Scientist: The target is a DUF2442 domain-containing protein from the FCB group: MASKSPASVVNVETDETHLTVFLKDGRRISVPLEWYPRLYYGTVKERTDWRPFGFKNRAIAWDSLDEHISVEGLLDGRPSSESPQSIQRWLLSRGQKHENGLTV

The starting design is an 83-residue minibinder: MKISREEEKKIIREEMEKQSRELEKMPLTEIQERLLFQLESEMINFRNGILKQIELTEEEVKAILKIMSEFMKKALSIPNMKQ

Here is the predicted structure of the unmutated complex.
Amino acid sequence: MASKSPASVVNVETDETHLTVFLKDGRRISVPLEWYPRLYYGTVKERTDWRPFGFKNRAIAWDSLDEHISVEGLLDGRPSSESPQSIQRWLLSRGQKHENGLTV
Amino acid sequence: MKISREEEKKIIREEMEKQSRELEKMPLTEIQERLLFQLESEMINFRNGILKQIELTEEEVKAILKIMSEFMKKALSIPNMKQ
Repeated sequence: MASKSPASVVNVETDETHLTVFLKDGRRISVPLEWYPRLYYGTVKERTDWRPFGFKNRAIAWDSLDEHISVEGLLDGRPSSESPQSIQRWLLSRGQKHENGLTV
Repeated sequence: MKISREEEKKIIREEMEKQSRELEKMPLTEIQERLLFQLESEMINFRNGILKQIELTEEEVKAILKIMSEFMKKALSIPNMKQ
């Protein structure tokens, strides 16, 4: 089973600095949270609201953040490919506006 | 019909998940599975990057989904990785 056990996601944890993904085969992959701006700027509640995604649960989806990360991407050391302009539009649409919004 | 940007993203996400479920029902060799893991990773990266930067019409969303589906089907047609 271990040799055929896919790197399926069984748990995900975040803190203020890192994303840690736990795989069925016992590996843990920890990467800087800043690699994924939507997680970095998300609330704790939003980051904990994750689910396994994709073929054999080898990806993670955060529906409230519209973010997806694959285990293969994590293993390759691949950060978010989302542009700064896209992130800025997303931050504005979230209602950062209600607190300091249109000042940007 | 009018489709908001959020509805477009939801349609794409749901189609990707549907494709994954269909693939899970197929009898795949270990090599085919490794290919699919790589292809799915590239599709996720594509979705997170370019698809979030551009505004897509409903027709463009459907065209992209069709291309992704055909690419996956072609990858699976690689014959006899069994022996």

How does it sit?

Colleague: All structures and outcomes here are computed predictions, and none is measured. Two binder helices lie against the target. At one end, binder L23, L28, L36, F37 and E40 gather around target F55, on a loop. The second helix then crosses the strand carrying target H68 and S70 and reaches target D66, E67, S81 and E82.

Scientist: How does a candidate with E24N and K52R rank against the start?

Colleague: Above it in predicted binding, so both substitutions are carried forward in the new incumbent. Binder R52 keeps lysine's salt bridges to target E67 and E82 and adds D66, plausibly because arginine's broad charged group reaches more partners. Binder N24 retains a hydrogen bond to the target K56 backbone, while binder R13 loses its salt bridges.

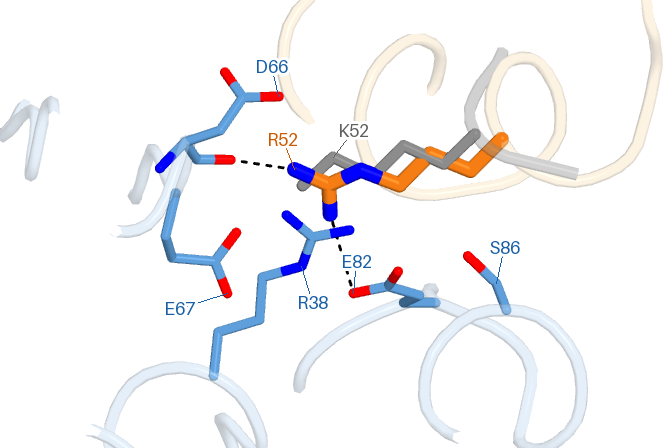
K52R is shown with target R38, D66, E67 and E82, the old side chain gray, the new orange and the target's residues blue. Each close-up shows one of several predicted models, with close polar atoms joined by dashes; some don't hold up in repeat predictions, and the text doesn't count them.

Scientist: If the incumbent acquires S41N and G49M, which way does binding move?

Colleague: Sharply downward, by prediction. Binder N41 still hydrogen-bonds to target S70, but binder positions 45 and 49 lose their backbone hydrogen bonds to target S81. Glycine may allow a close approach that methionine obstructs, though N41 could contribute.

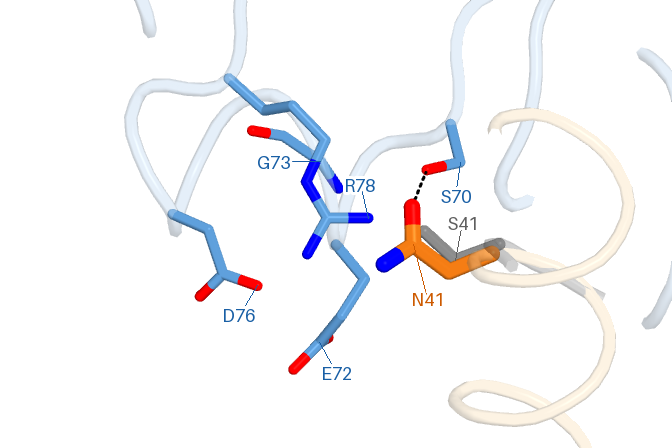
S41N is shown with target S70, E72, G73 and R78.

Scientist: What do E30W, F37Q and R47H do to the bound state?

Colleague: They are predicted to destabilise it. Binder Q37 touches target F55 and R58 but loses phenylalanine's contacts with P6, K56 and E72. The shorter, mostly neutral binder H47 gives up a salt bridge to target D66 and a hydrogen bond to target H68. Either loss could matter; binder W30 finds no lasting partner.

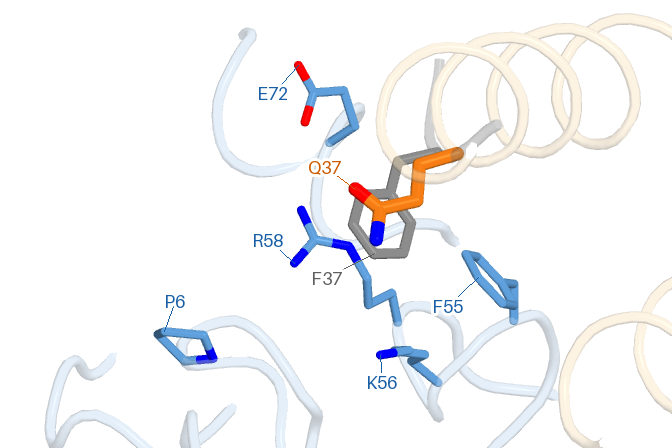
F37Q is shown with target P6, F55, K56, R58 and E72.

Scientist: Where does a candidate with K9R, R47N and R52Y rank?

Colleague: Below the incumbent, as modelled. Binder Y52 rests against target E82 and S86 without arginine's salt bridges, and binder N47 loses contact. Binder R9 and R13 now pair with target D66, which apparently cannot replace the positive charges removed from the second helix.

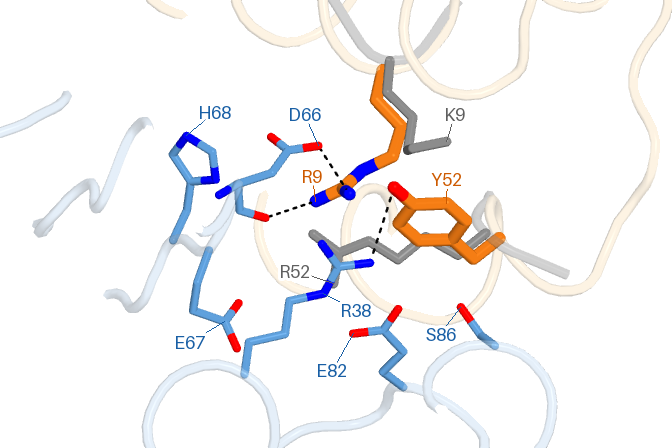
R52Y and K9R are shown with target R38, D66, E67, E82 and S86.

Scientist: Which direction does binding take with R5K, S20G and G49Y?

Colleague: A steep fall is predicted. Binder G20 loses serine's hydrogen bond to the target F55 backbone, and binder K5 makes no stable contact. With tyrosine at binder 49, the backbone bonds to target S81 disappear, as with methionine, again suggesting too little room for a large side chain.

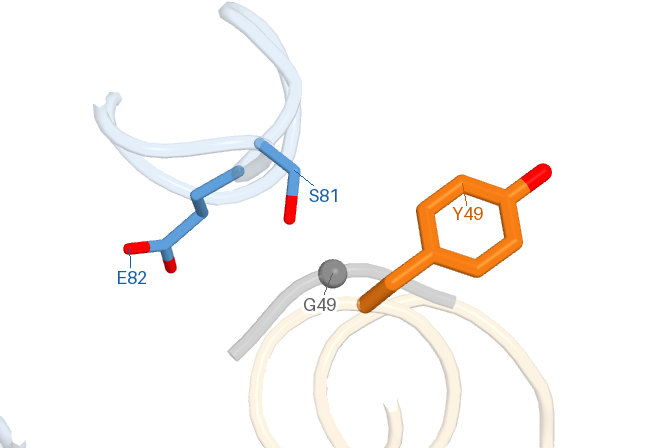
G49Y is shown with target S81 and E82.

Scientist: How would you characterise the effect of R5K and R52K?

Colleague: The modelled complex is destabilised. Binder K52 keeps the salt bridge to target E82 but not those to D66 and E67. Binder position 5 merely stops sitting near the like-charged target R89, so the lysine at 52 is the likelier cause.

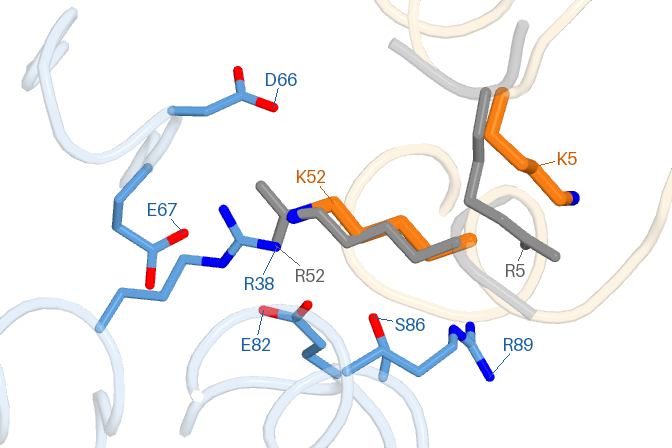
R52K and R5K are shown with target D66, E67, E82 and R89.

Scientist: How does N24F with E30A compare with the incumbent?

Colleague: It falls far below in the prediction, with no reliable bound arrangement to explain why. Phenylalanine cannot make the side-chain hydrogen bond that binder N24 offers the target K56 backbone. That seems a bigger loss than binder E30, which only grazes the target.

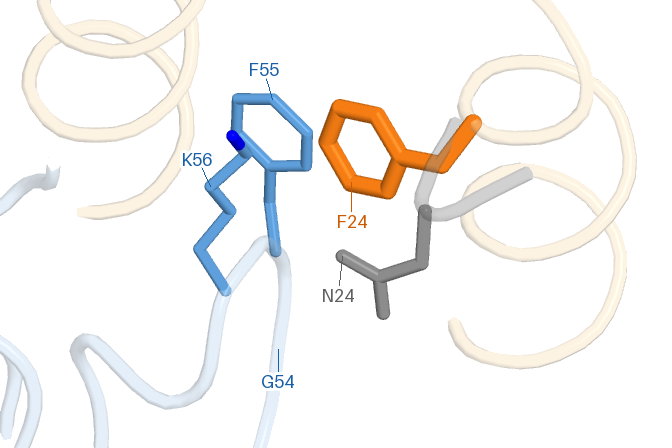
N24F is shown with target G54, F55 and K56, the variant laid onto the earlier design's pose.

Scientist: Suppose the incumbent acquires E40K and N48R. Where does binding go?

Colleague: Far downward, as computed, and no convincing pose emerges. In the incumbent, binder E40 and N48 hydrogen-bond to the backbones of target F55 and H68, respectively. Reversing one charge and introducing a long positive side chain could disturb both sites.

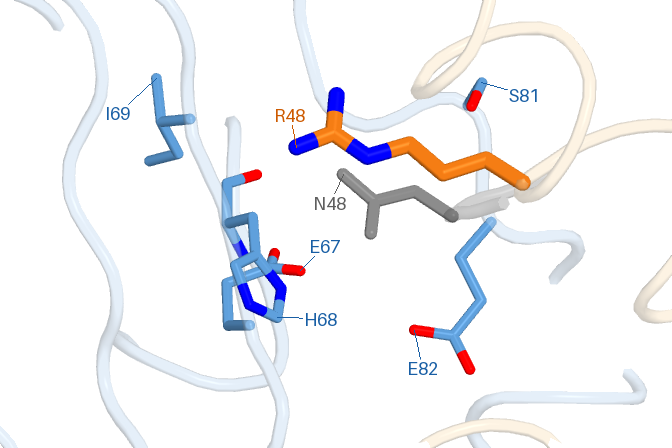
N48R is shown with target E67, H68, I69 and S81, the variant laid onto the earlier design's pose.

Scientist: What is the impact of E42V and R52K on the complex?

Colleague: It is expected to be less stable. Binder V42 cannot keep glutamate's salt bridge to target R78, and binder K52 again lacks the bridges to target D66 and E67. Since both candidates that restore this lysine decline, valine's own cost is uncertain.

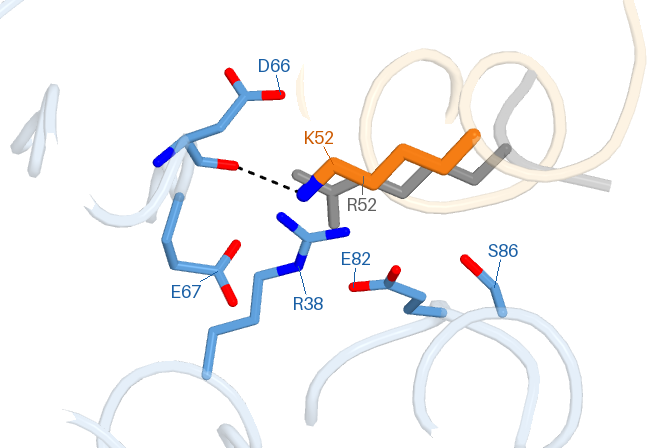
R52K is shown with target R38, D66, E67 and E82.

Scientist: How should R13Q with E40Y be ranked?

Colleague: About level in predicted binding, so the incumbent stays. Binder Y40 loses the hydrogen bond to the target F55 backbone but still lies against G54 and F55. Binder Q13 only brushes target H68. Apparently neither that bond nor arginine at 13 is essential.

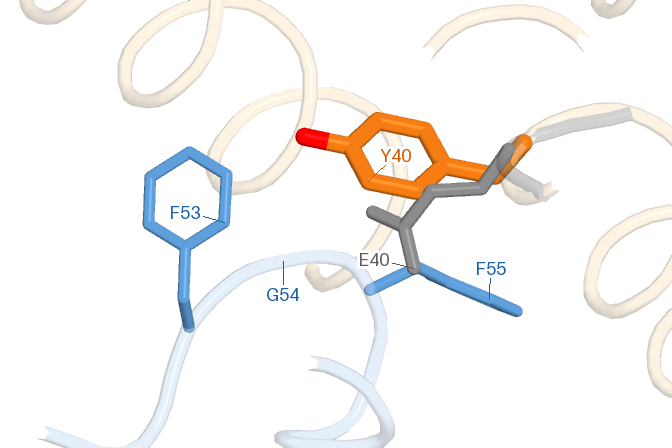
E40Y is shown with target F53, G54 and F55.

Scientist: Which way would R13T and E17W move binding?

Colleague: Downward, the prediction says. Binder W17 keeps contact with target F53 but forfeits the salt bridge to target R51, while binder T13 hardly reaches the target. Given that the previous candidate tolerates losing R13, I suspect the missing acid at 17.

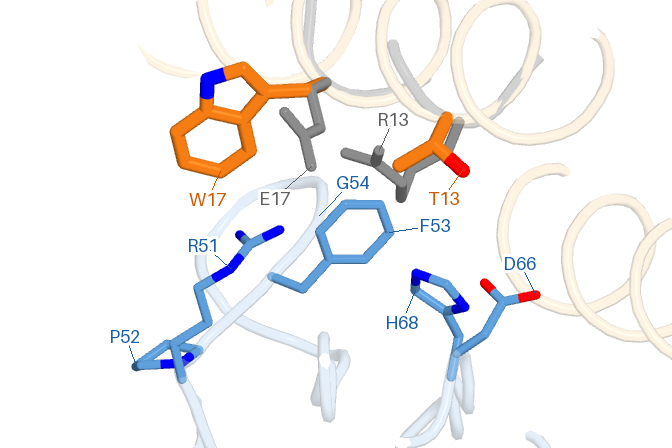
E17W and R13T are shown with target R51, F53 and H68.

Scientist: How does the bound state respond to S20L, F37W and I44S?

Colleague: It is greatly destabilised in the model, with no dependable placement. Larger residues at binder 20 and 37 might crowd the target F55 loop, while serine at binder 44 removes a hydrophobic side chain that covers target F53, H68 and S70. These possibilities cannot be separated.

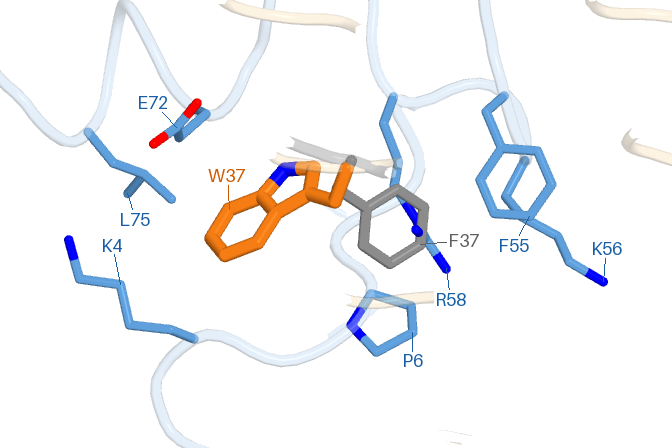
F37W is shown with target P6, F55, K56, R58 and E72.

Scientist: Where do L23D, E30Q and L36M place a candidate?

Colleague: Far below the incumbent in predicted binding, with a pose too uncertain to read. In the incumbent, binder L23 and L36 both touch target F55. Putting a charged aspartate against that nonpolar ring is plausibly costly, although the other substitutions may share the blame.

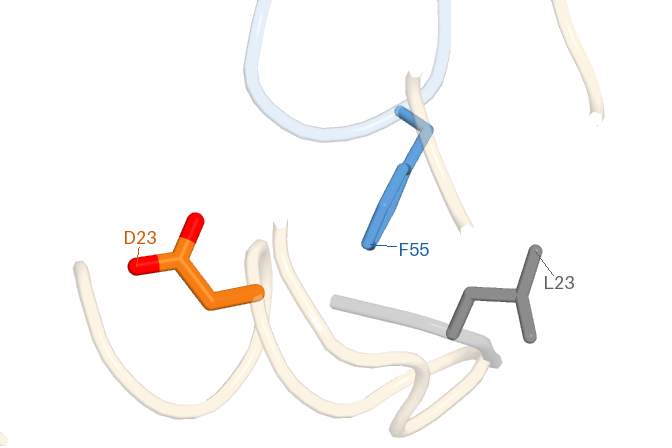
L23D is shown with target F55, the variant laid onto the earlier design's pose.

Scientist: If the incumbent takes E17D, L51M and S69M, how does binding move?

Colleague: Upward, by prediction, and this becomes the incumbent with all three substitutions. The shorter binder D17 keeps the salt bridge to target R51 while leaving target F53. Binder N24 gains a hydrogen bond to the target G54 backbone and binder M16 meets target H68, though some other contacts lapse. Neither new methionine steadily touches the target, so the contacts do not establish which substitution helps.

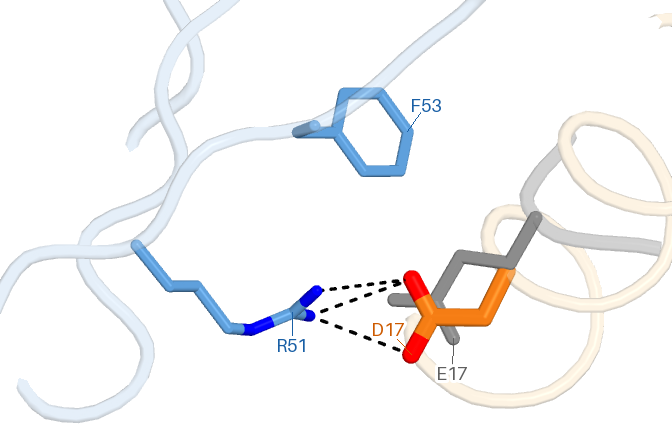
E17D is shown with target R51 and F53.

Scientist: What effect do E30S, R47A and R52F have on the bound state?

Colleague: Strong destabilisation is predicted. Binder A47 loses the salt bridge to target D66, and binder F52 abandons target D66, E67 and E82, merely skimming S83. Binder position 30 is out of contact either way. As with the earlier asparagine and tyrosine, this acidic patch seems to miss its positive partners.

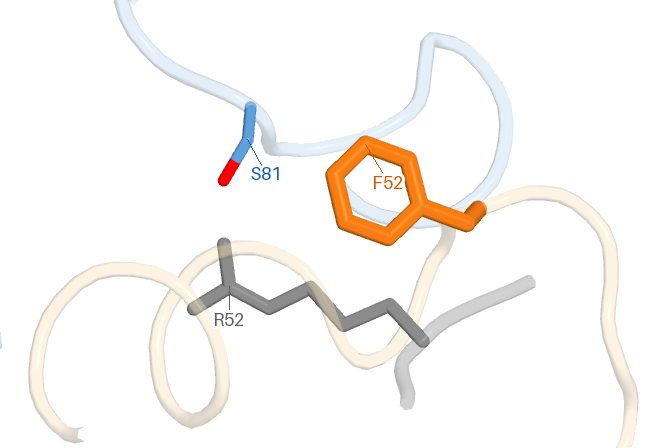
R52F is shown with target S81, the old binder laid onto the new pose.

Scientist: How does a candidate with E33Q and F37L rank?

Colleague: Roughly level, as computed, and it is not adopted. Binder Q33 loses the salt bridge to target K56 but stays against F55. Binder L37 also keeps contact with target F55 and R58, suggesting that a moderately sized hydrophobic residue can serve without a ring.

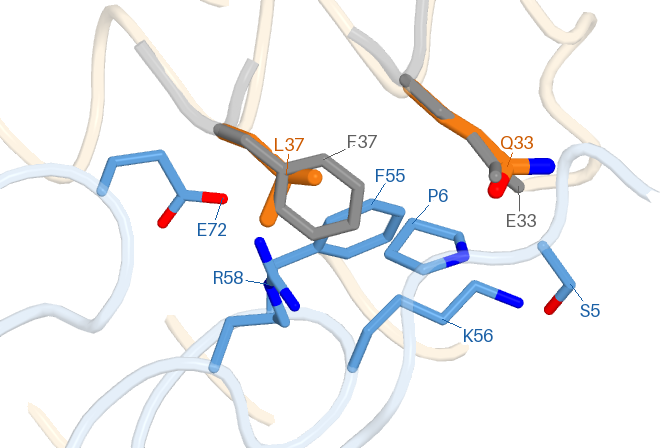
F37L and E33Q are shown with target P6, F55, K56, R58 and E72.

Scientist: Where would binding head with E40R and E55D?

Colleague: Steeply downward, in the model. Binder R40 loses the hydrogen bond and close fit at target G54 and F55. Since tyrosine is tolerated without that bond, lost packing or positive charge is the likelier problem. The shorter binder D55 also loses a salt bridge to target R89.

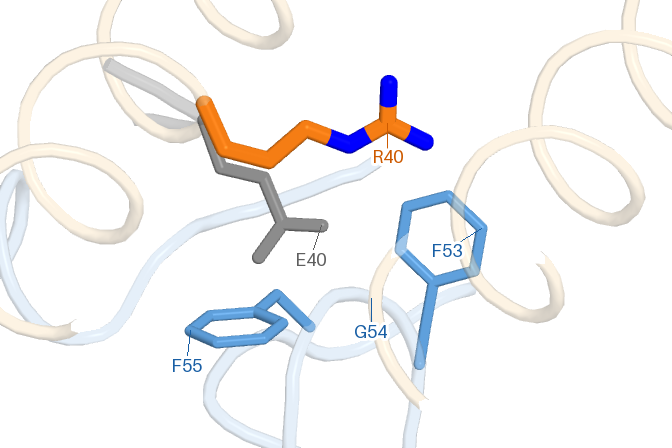
E40R is shown with target F53, G54 and F55.

Scientist: How would you characterise the impact of M1L, E40K and E55K?

Colleague: The predicted complex is severely destabilised, leaving no trustworthy pose. Binder M1 has no regular contact to lose, but binder K55 would put a positive charge near target R89. Every candidate with a positive residue at binder 40 fares much worse, though that change never comes alone.

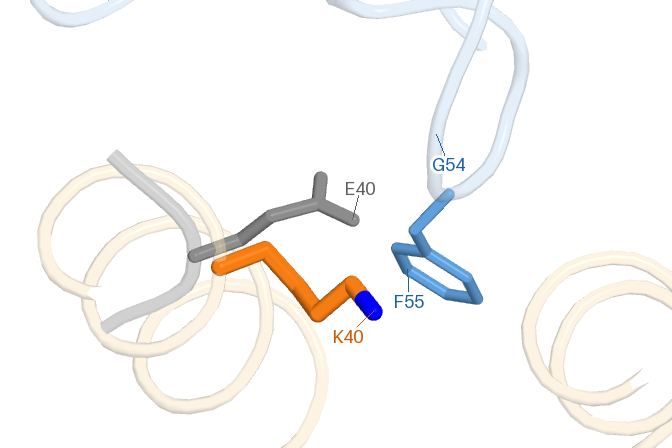
E40K is shown with target G54 and F55.

Scientist: Which design is best overall?

Colleague: The one carrying E17D, E24N, L51M, K52R and S69M, predicted to bind far better than the start, with a confidently modelled interface: MKISREEEKKIIREEMDKQSRELNKMPLTEIQERLLFQLESEMINFRNGIMRQIELTEEEVKAILKIMMEFMKKALSIPNMKQ

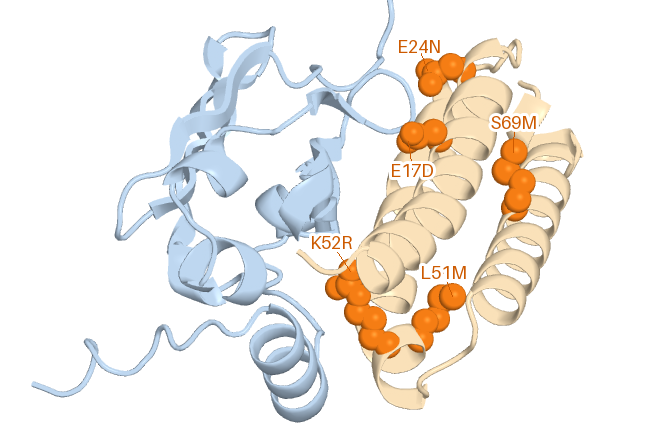
The whole final complex is shown with the target pale blue, the binder pale orange and side chains that differ from the start as orange spheres.

Scientist: What does this target want from a binder?

Colleague: Because substitutions come in groups, each preference is an inference. The predictions favor arginine at binder 52, facing target D66, E67 and E82, supported by arginine at binder 47. They favor an acid at binder 17 for target R51, and glycine at binder 49 so the backbone can meet target S81.

Around target F55, they favor hydrophobic residues at binder 23, 36 and 37, with phenylalanine or leucine at 37, and small polar residues at binder 20 and 24. The best design also keeps binder I44 and N48 against target H68, and binder E42 and E55 paired with target R78 and R89. Binder 40 appears to accept glutamate or tyrosine.

On the binder, the predictions argue against positive charge at 40, bulk at 49, charge at 23 beside the target's F55 ring, and neutral replacements for the arginines at 47 and 52.